Researcher: How does a binder grip a surface where aromatic and aliphatic side chains lie among charged ones? It has to cover the greasy parts without stranding polar groups away from water. Our target is a VapC toxin family PIN domain ribonuclease from unclassified Elusimicrobiota, and the binder is a nanobody.

Target sequence: MEIIFVDTSAMYAYFDKSDNEHAITISQIQEIQIPLVTTNYVIDETITLLARNLGTHLAYKIGTDLLNEYFAKIIRVSLDDEKNALEILHKYSDKKFSFTDCISFAIMEKMKIKSAFSFDEHFKQYGKFIIIP

Starting nanobody: EVQLVESGGGLVQPGGSLRLSCAASGYDFDNFNYGWYRQAPGKGREFVAAILRSGLELYADSVKGRFTISRDNSKNTVYLQMNSLRAEDTAVYYCAAINYSEGRRTYWGQGTQVTVSS

Modeller: None of these binders has been made or assayed; structures and outcomes alike are predictions. Each variant is compared with the template, the best design so far. Numbering runs sequentially along each chain, without an antibody scheme.

Researcher: Is it correct to say that S101L, in CDR3, outperforms the starting nanobody?

Modeller: No, it is predicted to underperform. Neither the serine nor the leucine version settles into a reliable pose, so contacts cannot explain the difference. The start remains the template.

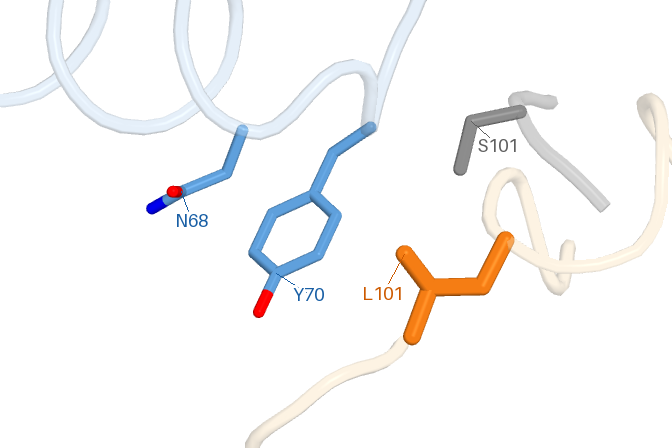
S101L near target N68 and Y70, with the old binder laid onto the new pose, the old side chain gray, the new one orange and target residues blue. Here and below, any dashes link polar atoms that lie close in one sampled model; the text follows the consensus of the predictions, so the two can differ.

Researcher: Is the variant with L52W in CDR2 and Y100F in CDR3 a poorer binder?

Modeller: No, it is a better binder in the predictions, and a credible pose emerges. W52 hydrogen-bonds to target Y14 and lies against Y14, F15, D65, Y70 and F71, while F100 also meets target Y70 and F71. These rings plausibly suit such an aromatic patch, though neither swap can take sole credit. Both enter the template.

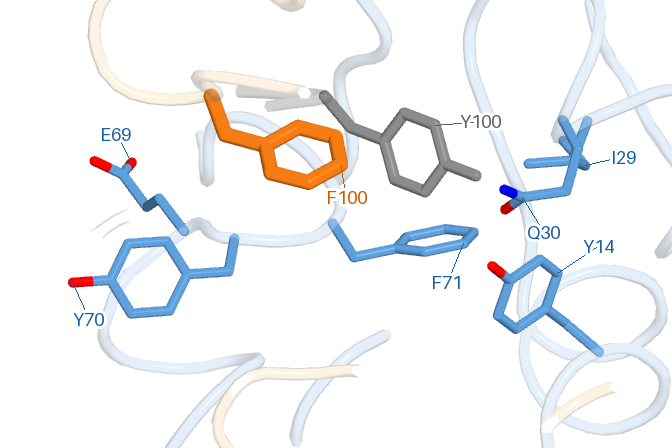
Y100F with target Y14, I29, Q30, E69, Y70 and F71.

Researcher: How do N33Y in CDR1 and R53W in CDR2 change affinity?

Modeller: They probably lower it. In the template, N33 grazes target Y70 and R53 rests against it; the variant has no dependable pose. Two more large rings may crowd that tyrosine.

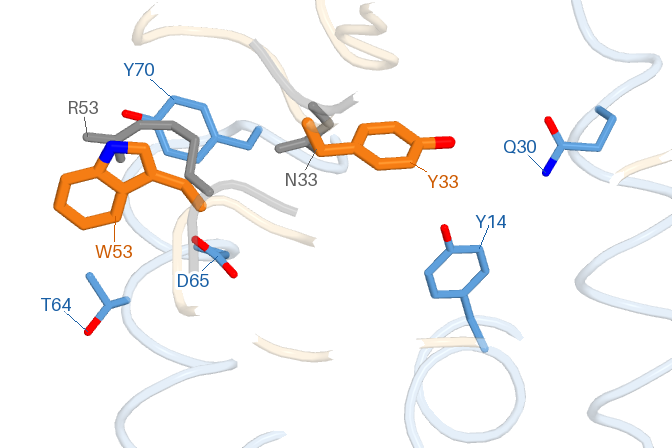
R53W and N33Y with target Y14, Q30, T64, D65 and Y70.

Researcher: How would W52F change the interaction?

Modeller: It is predicted to weaken it greatly, and the nanobody can no longer be placed with confidence. Phenylalanine is smaller than tryptophan and lacks the ring NH available to bond with target Y14. Aromatic character alone seems insufficient here, so W52 stays.

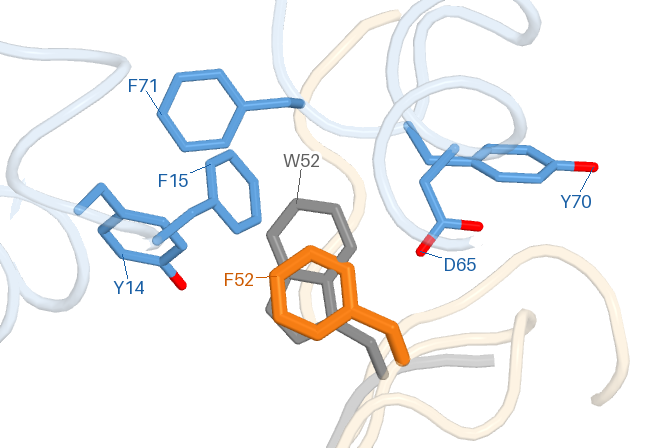
W52F with target Y14, F15, D65, Y70 and F71.

Researcher: What's the binding verdict on I98F, in CDR3?

Modeller: Favorable: stronger predicted binding, so it joins the template. I98 only brushes target Q30, and F98 only brushes Y14, but the pose shifts. Binder N99 now meets target Y70, and F100 reaches target Y14. In exchange, binder F47 leaves target Q30, R104 loses its hydrogen bonds to the target backbone at I29 and I32, and binder K64 nears the like-charged target K17. The benefit may come from reseating the loop.

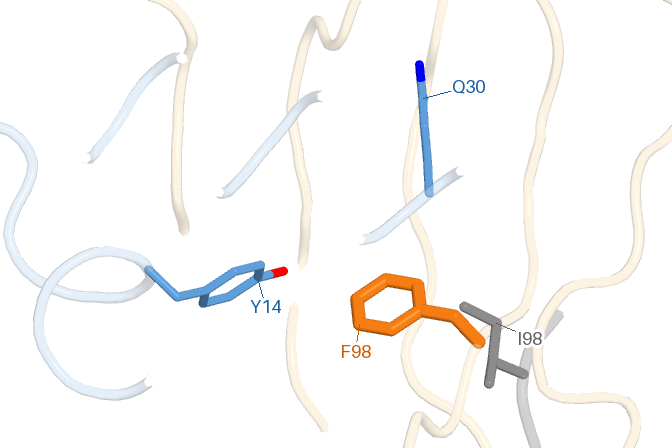
I98F with target Y14 and Q30.

Researcher: Does S101D outperform this template?

Modeller: No, it is expected to underperform badly. S101 hydrogen-bonds to the backbone of target E69 and nestles against A72 and K73. With aspartate, no convincing pose remains. A carboxylate cannot donate a hydrogen bond as a hydroxyl does, and target E69 may repel it.

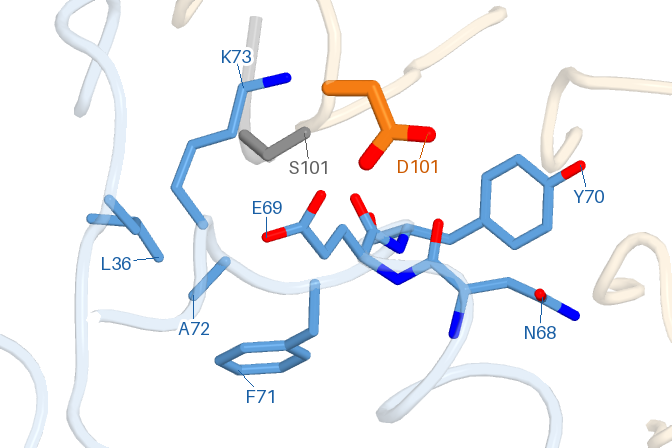
S101D laid onto the earlier design's pose, with target residues including E69, A72 and K73.

Researcher: Is the variant pairing N33Y with R105I, in CDR3, a poorer binder?

Modeller: Yes, far poorer by prediction, with an unresolved pose. In the template, R105 hydrogen-bonds to the target backbone at I29 and I32 and lies along I32 and Q33. An isoleucine side chain cannot make those bonds. The tyrosine at binder position 33 may also hurt, so the blame cannot be apportioned.

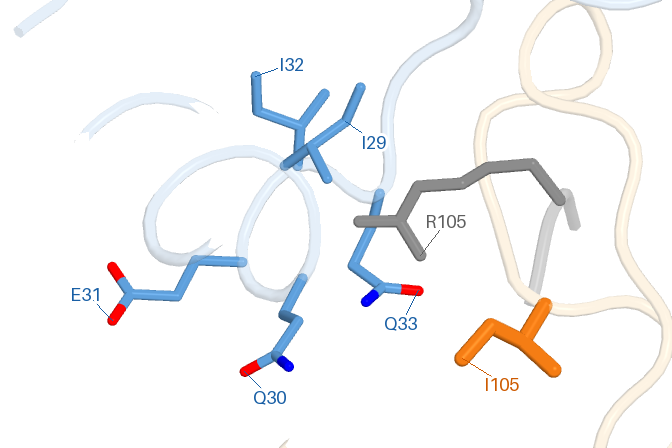
R105I with target I29, Q30, E31, I32 and Q33.

Researcher: How do the CDR3 swaps N99D and S101L change affinity?

Modeller: They probably lower it sharply. The template sets N99 against target Y70 and S101 against the target's E69 backbone, whereas the variant finds no clear placement. A new charge beside an aromatic ring, or a bulky group replacing the bonding hydroxyl, could each be responsible.

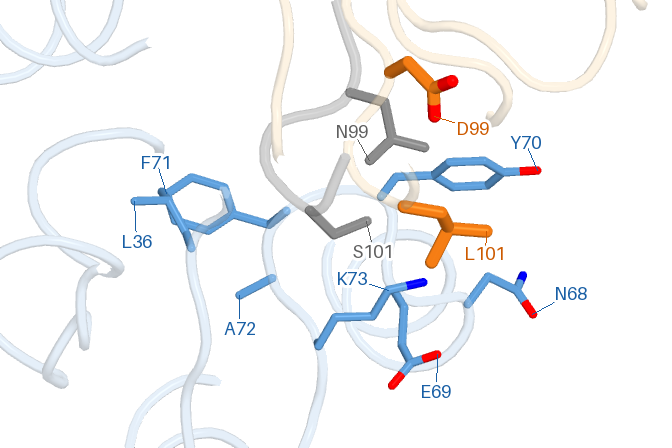
S101L and N99D laid onto the earlier design's pose, with target residues including E69, Y70, A72 and K73.

Researcher: How would the reversal F100Y change the interaction?

Modeller: It would weaken it, the predictions say. Both rings sit among target Y14, I29, L36 and F71, and both residues make backbone-to-backbone hydrogen bonds with target L36 and Y70. Tyrosine even adds a hydrogen bond to target Y14. Perhaps that does not repay the cost of stripping water from a hydroxyl in a mostly hydrophobic pocket.

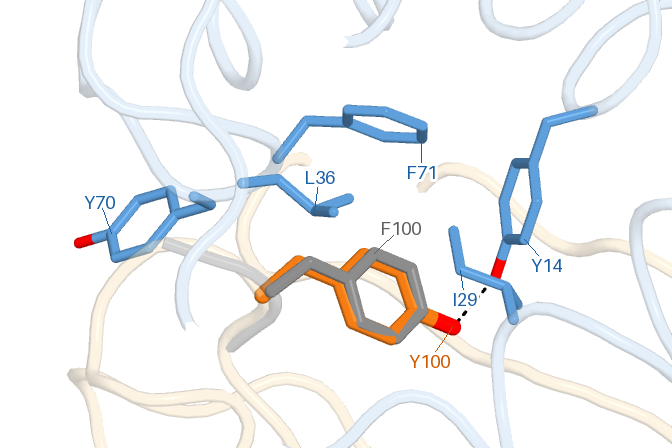
F100Y with target Y14, I29, L36, Y70 and F71.

Researcher: What's the verdict on N33F with F100V?

Modeller: Unfavorable: much weaker computed binding, and no trustworthy pose. Valine is hydrophobic but probably too short to fill the pocket F100 occupies. A ring at binder position 33, beside target Y70, may contribute as well.

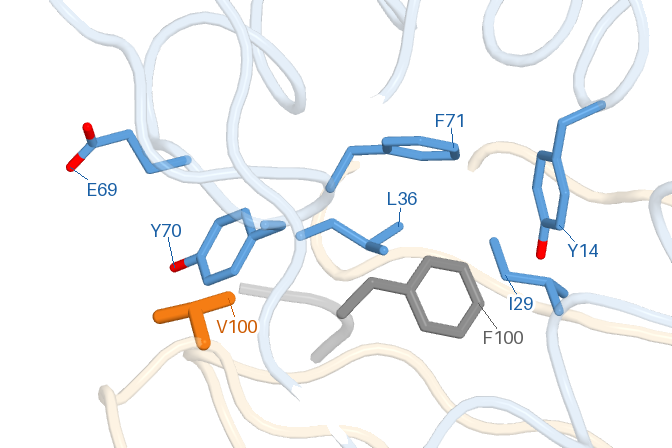
F100V laid onto the earlier design's pose, with target residues including Y14, I29, L36 and F71.

Researcher: Is it correct that F32Y in CDR1, with E102S in CDR3, outperforms the template?

Modeller: Correct, it is predicted to, and both swaps are carried forward. Binder position 32 makes no lasting target contact with either ring. E102 skims target P35 and K73, and S102 skims only P35. These contacts do not explain the gain or show which swap provides it.

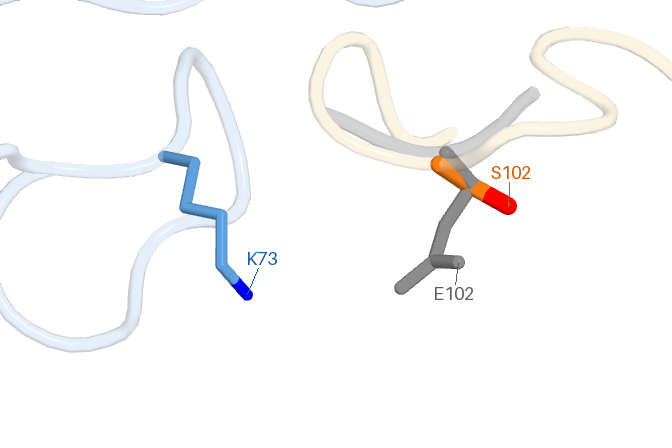
E102S with target K73.

Researcher: Is the variant with N31G in CDR1 and G103L in CDR3 a poorer binder?

Modeller: No, it is modelled as roughly equivalent. Binder position 31 grazes target Y70 either way. G103 lightly touches target Q33 and P35, whereas L103 leans on target M1. The pair brings no net benefit, so the template stands.

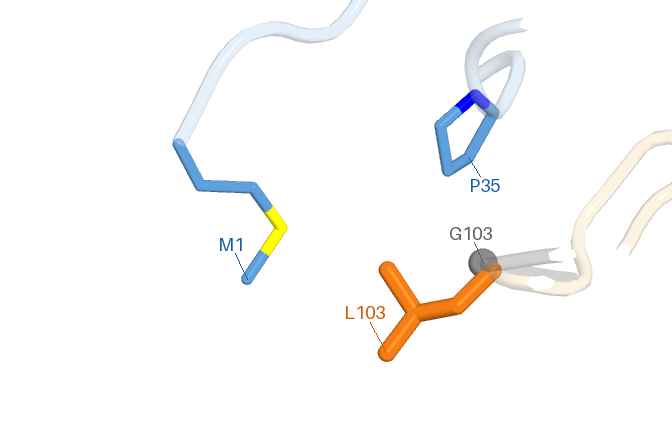
G103L with target M1 and P35.

Researcher: How does N33H alone change affinity?

Modeller: It probably lowers it a great deal. Histidine makes fuller contact with target Y70 than asparagine does, and binder R53 gains a hydrogen bond to the same tyrosine, so the contacts do not explain the loss. Still, every variant with a ring at position 33 fares worse, which suggests a need for something compact.

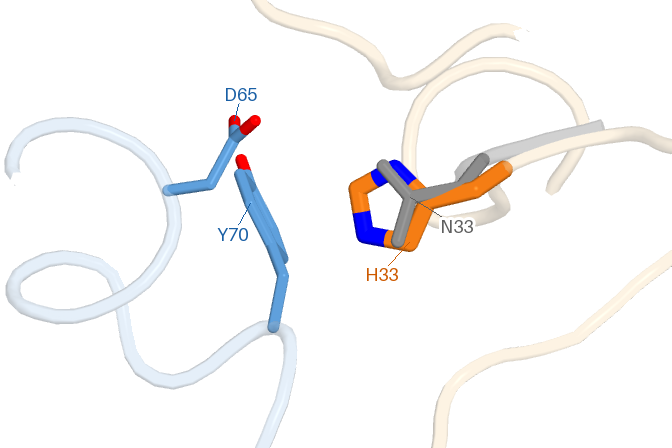
N33H with target D65 and Y70.

Researcher: How would F98R change the interaction?

Modeller: It is expected to weaken it severely. Where F98 brushes target Y14, arginine hydrogen-bonds to the target backbone at Q30 and I32, and the pose shifts. Framework Y37 and F47 gain contacts around target Q30, but binder S54 loses its bond to the backbone of target K61, and binder L56 leaves target I62. The new bonds seem to come at the expense of CDR2's grip.

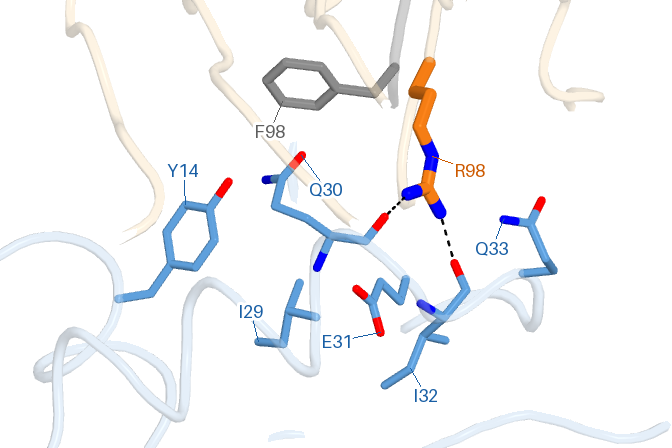
F98R with target Y14, I29, Q30, E31, I32 and Q33.

Researcher: What's the verdict on L58Y, in CDR2, with G103L?

Modeller: Indifferent: no real change in predicted binding. Binder L58 touches target Y14, while Y58 also spreads over F15, K17, H22 and I26. L103 meets target M1, and framework Y37 and F47 engage target Q30. However, binder S54 loses its bond to target K61, and L56 parts from target F15. Gains and losses may cancel, and neither swap is kept.

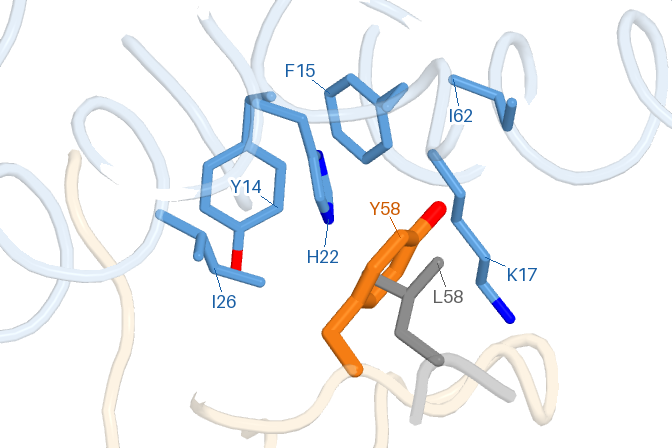
L58Y with target Y14, F15, K17, H22, I26 and I62.

Researcher: Does F98R combined with G103L outperform the template?

Modeller: No, it is predicted to underperform. R98 again bonds to the target backbone at Q30 and I32, while L103 finds no stable partner. Binder S54 loses its bond to target K61, and F100 loses contact with target Y14, which may outweigh the gains. The contacts leave unclear why the drop is milder than with F98R alone.

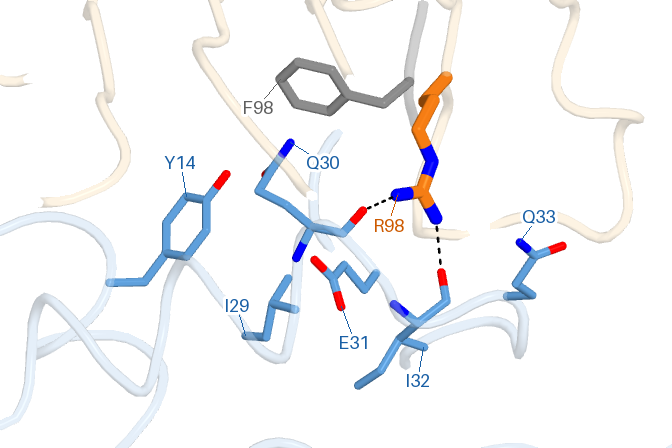
F98R in the paired variant, with target residues including Y14, Q30 and I32.

Researcher: Is the E57D variant, altered in CDR2, a poorer binder?

Modeller: Yes, poorer as modelled. Neither acid holds a steady target contact, yet over in CDR3, R105 loses its bonds to the target backbone at I29 and I32 and its packing against I32. The shorter side chain may act indirectly, by a route the contacts do not reveal.

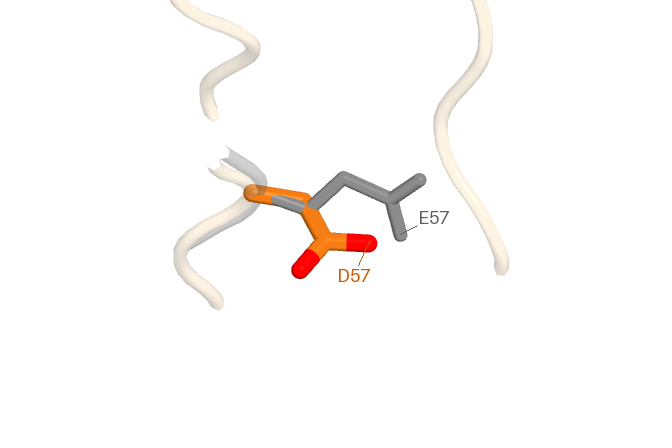
E57D, with no target residue close enough to be drawn.

Researcher: How does S102V change affinity?

Modeller: It probably leaves it about unchanged. Serine and valine both just skim target P35, so the added hydrophobic surface seems to have little to cover. S102 stays.

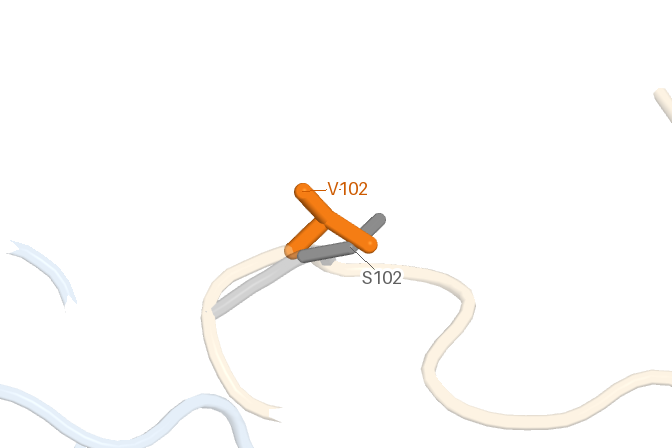
S102V, with no target residue close enough to be drawn.

Researcher: Which design comes out best overall?

Modeller: The one carrying F32Y, L52W, I98F, Y100F and E102S. It is predicted to bind far better than the start, with moderate confidence in its interface.

Final nanobody: EVQLVESGGGLVQPGGSLRLSCAASGYDFDNYNYGWYRQAPGKGREFVAAIWRSGLELYADSVKGRFTISRDNSKNTVYLQMNSLRAEDTAVYYCAAFNFSSGRRTYWGQGTQVTVSS

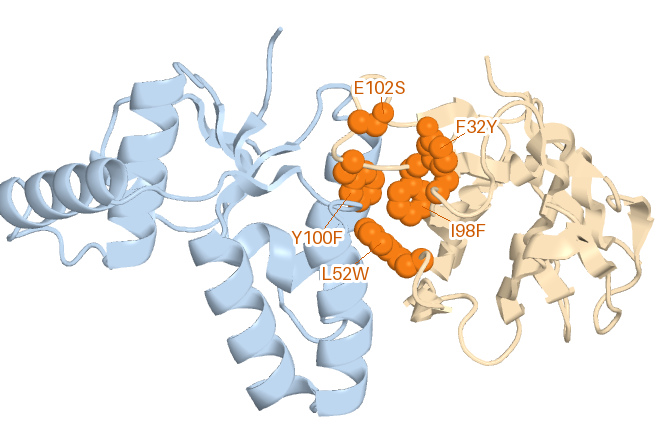
The whole final complex, with the target pale blue, the binder pale orange and side chains that differ from the start as orange spheres.

Researcher: What does this target want from a binder?

Modeller: The predictions favor aromatic anchors flanked by hydrogen bonds to the target backbone. Binder position 52 prefers tryptophan, spread over target Y14, F15, Y70 and F71. Position 100 prefers phenylalanine, without a hydroxyl, in the pocket by target I29 and L36. Phenylalanine at 98 appears to help by setting the pose.

Around them, the favored design keeps small hydroxyl groups at binder S54, for target K61 and D65, and at S101, for target E69. It keeps the long donor R105 for the target backbone at I29, I32 and I34. Binder L56 and L58 add hydrophobic cover, while R53 and N99 rest against target Y70. Binder Y32 and S102 are favored as a pair, for unclear reasons.

The predictions argue against rings at binder position 33, a smaller ring at 52, arginine at 98, aspartate or leucine at 101, and even shortening E57. They also give no reward for extra contacts around target Q30 when those come with a loosened hold by CDR2.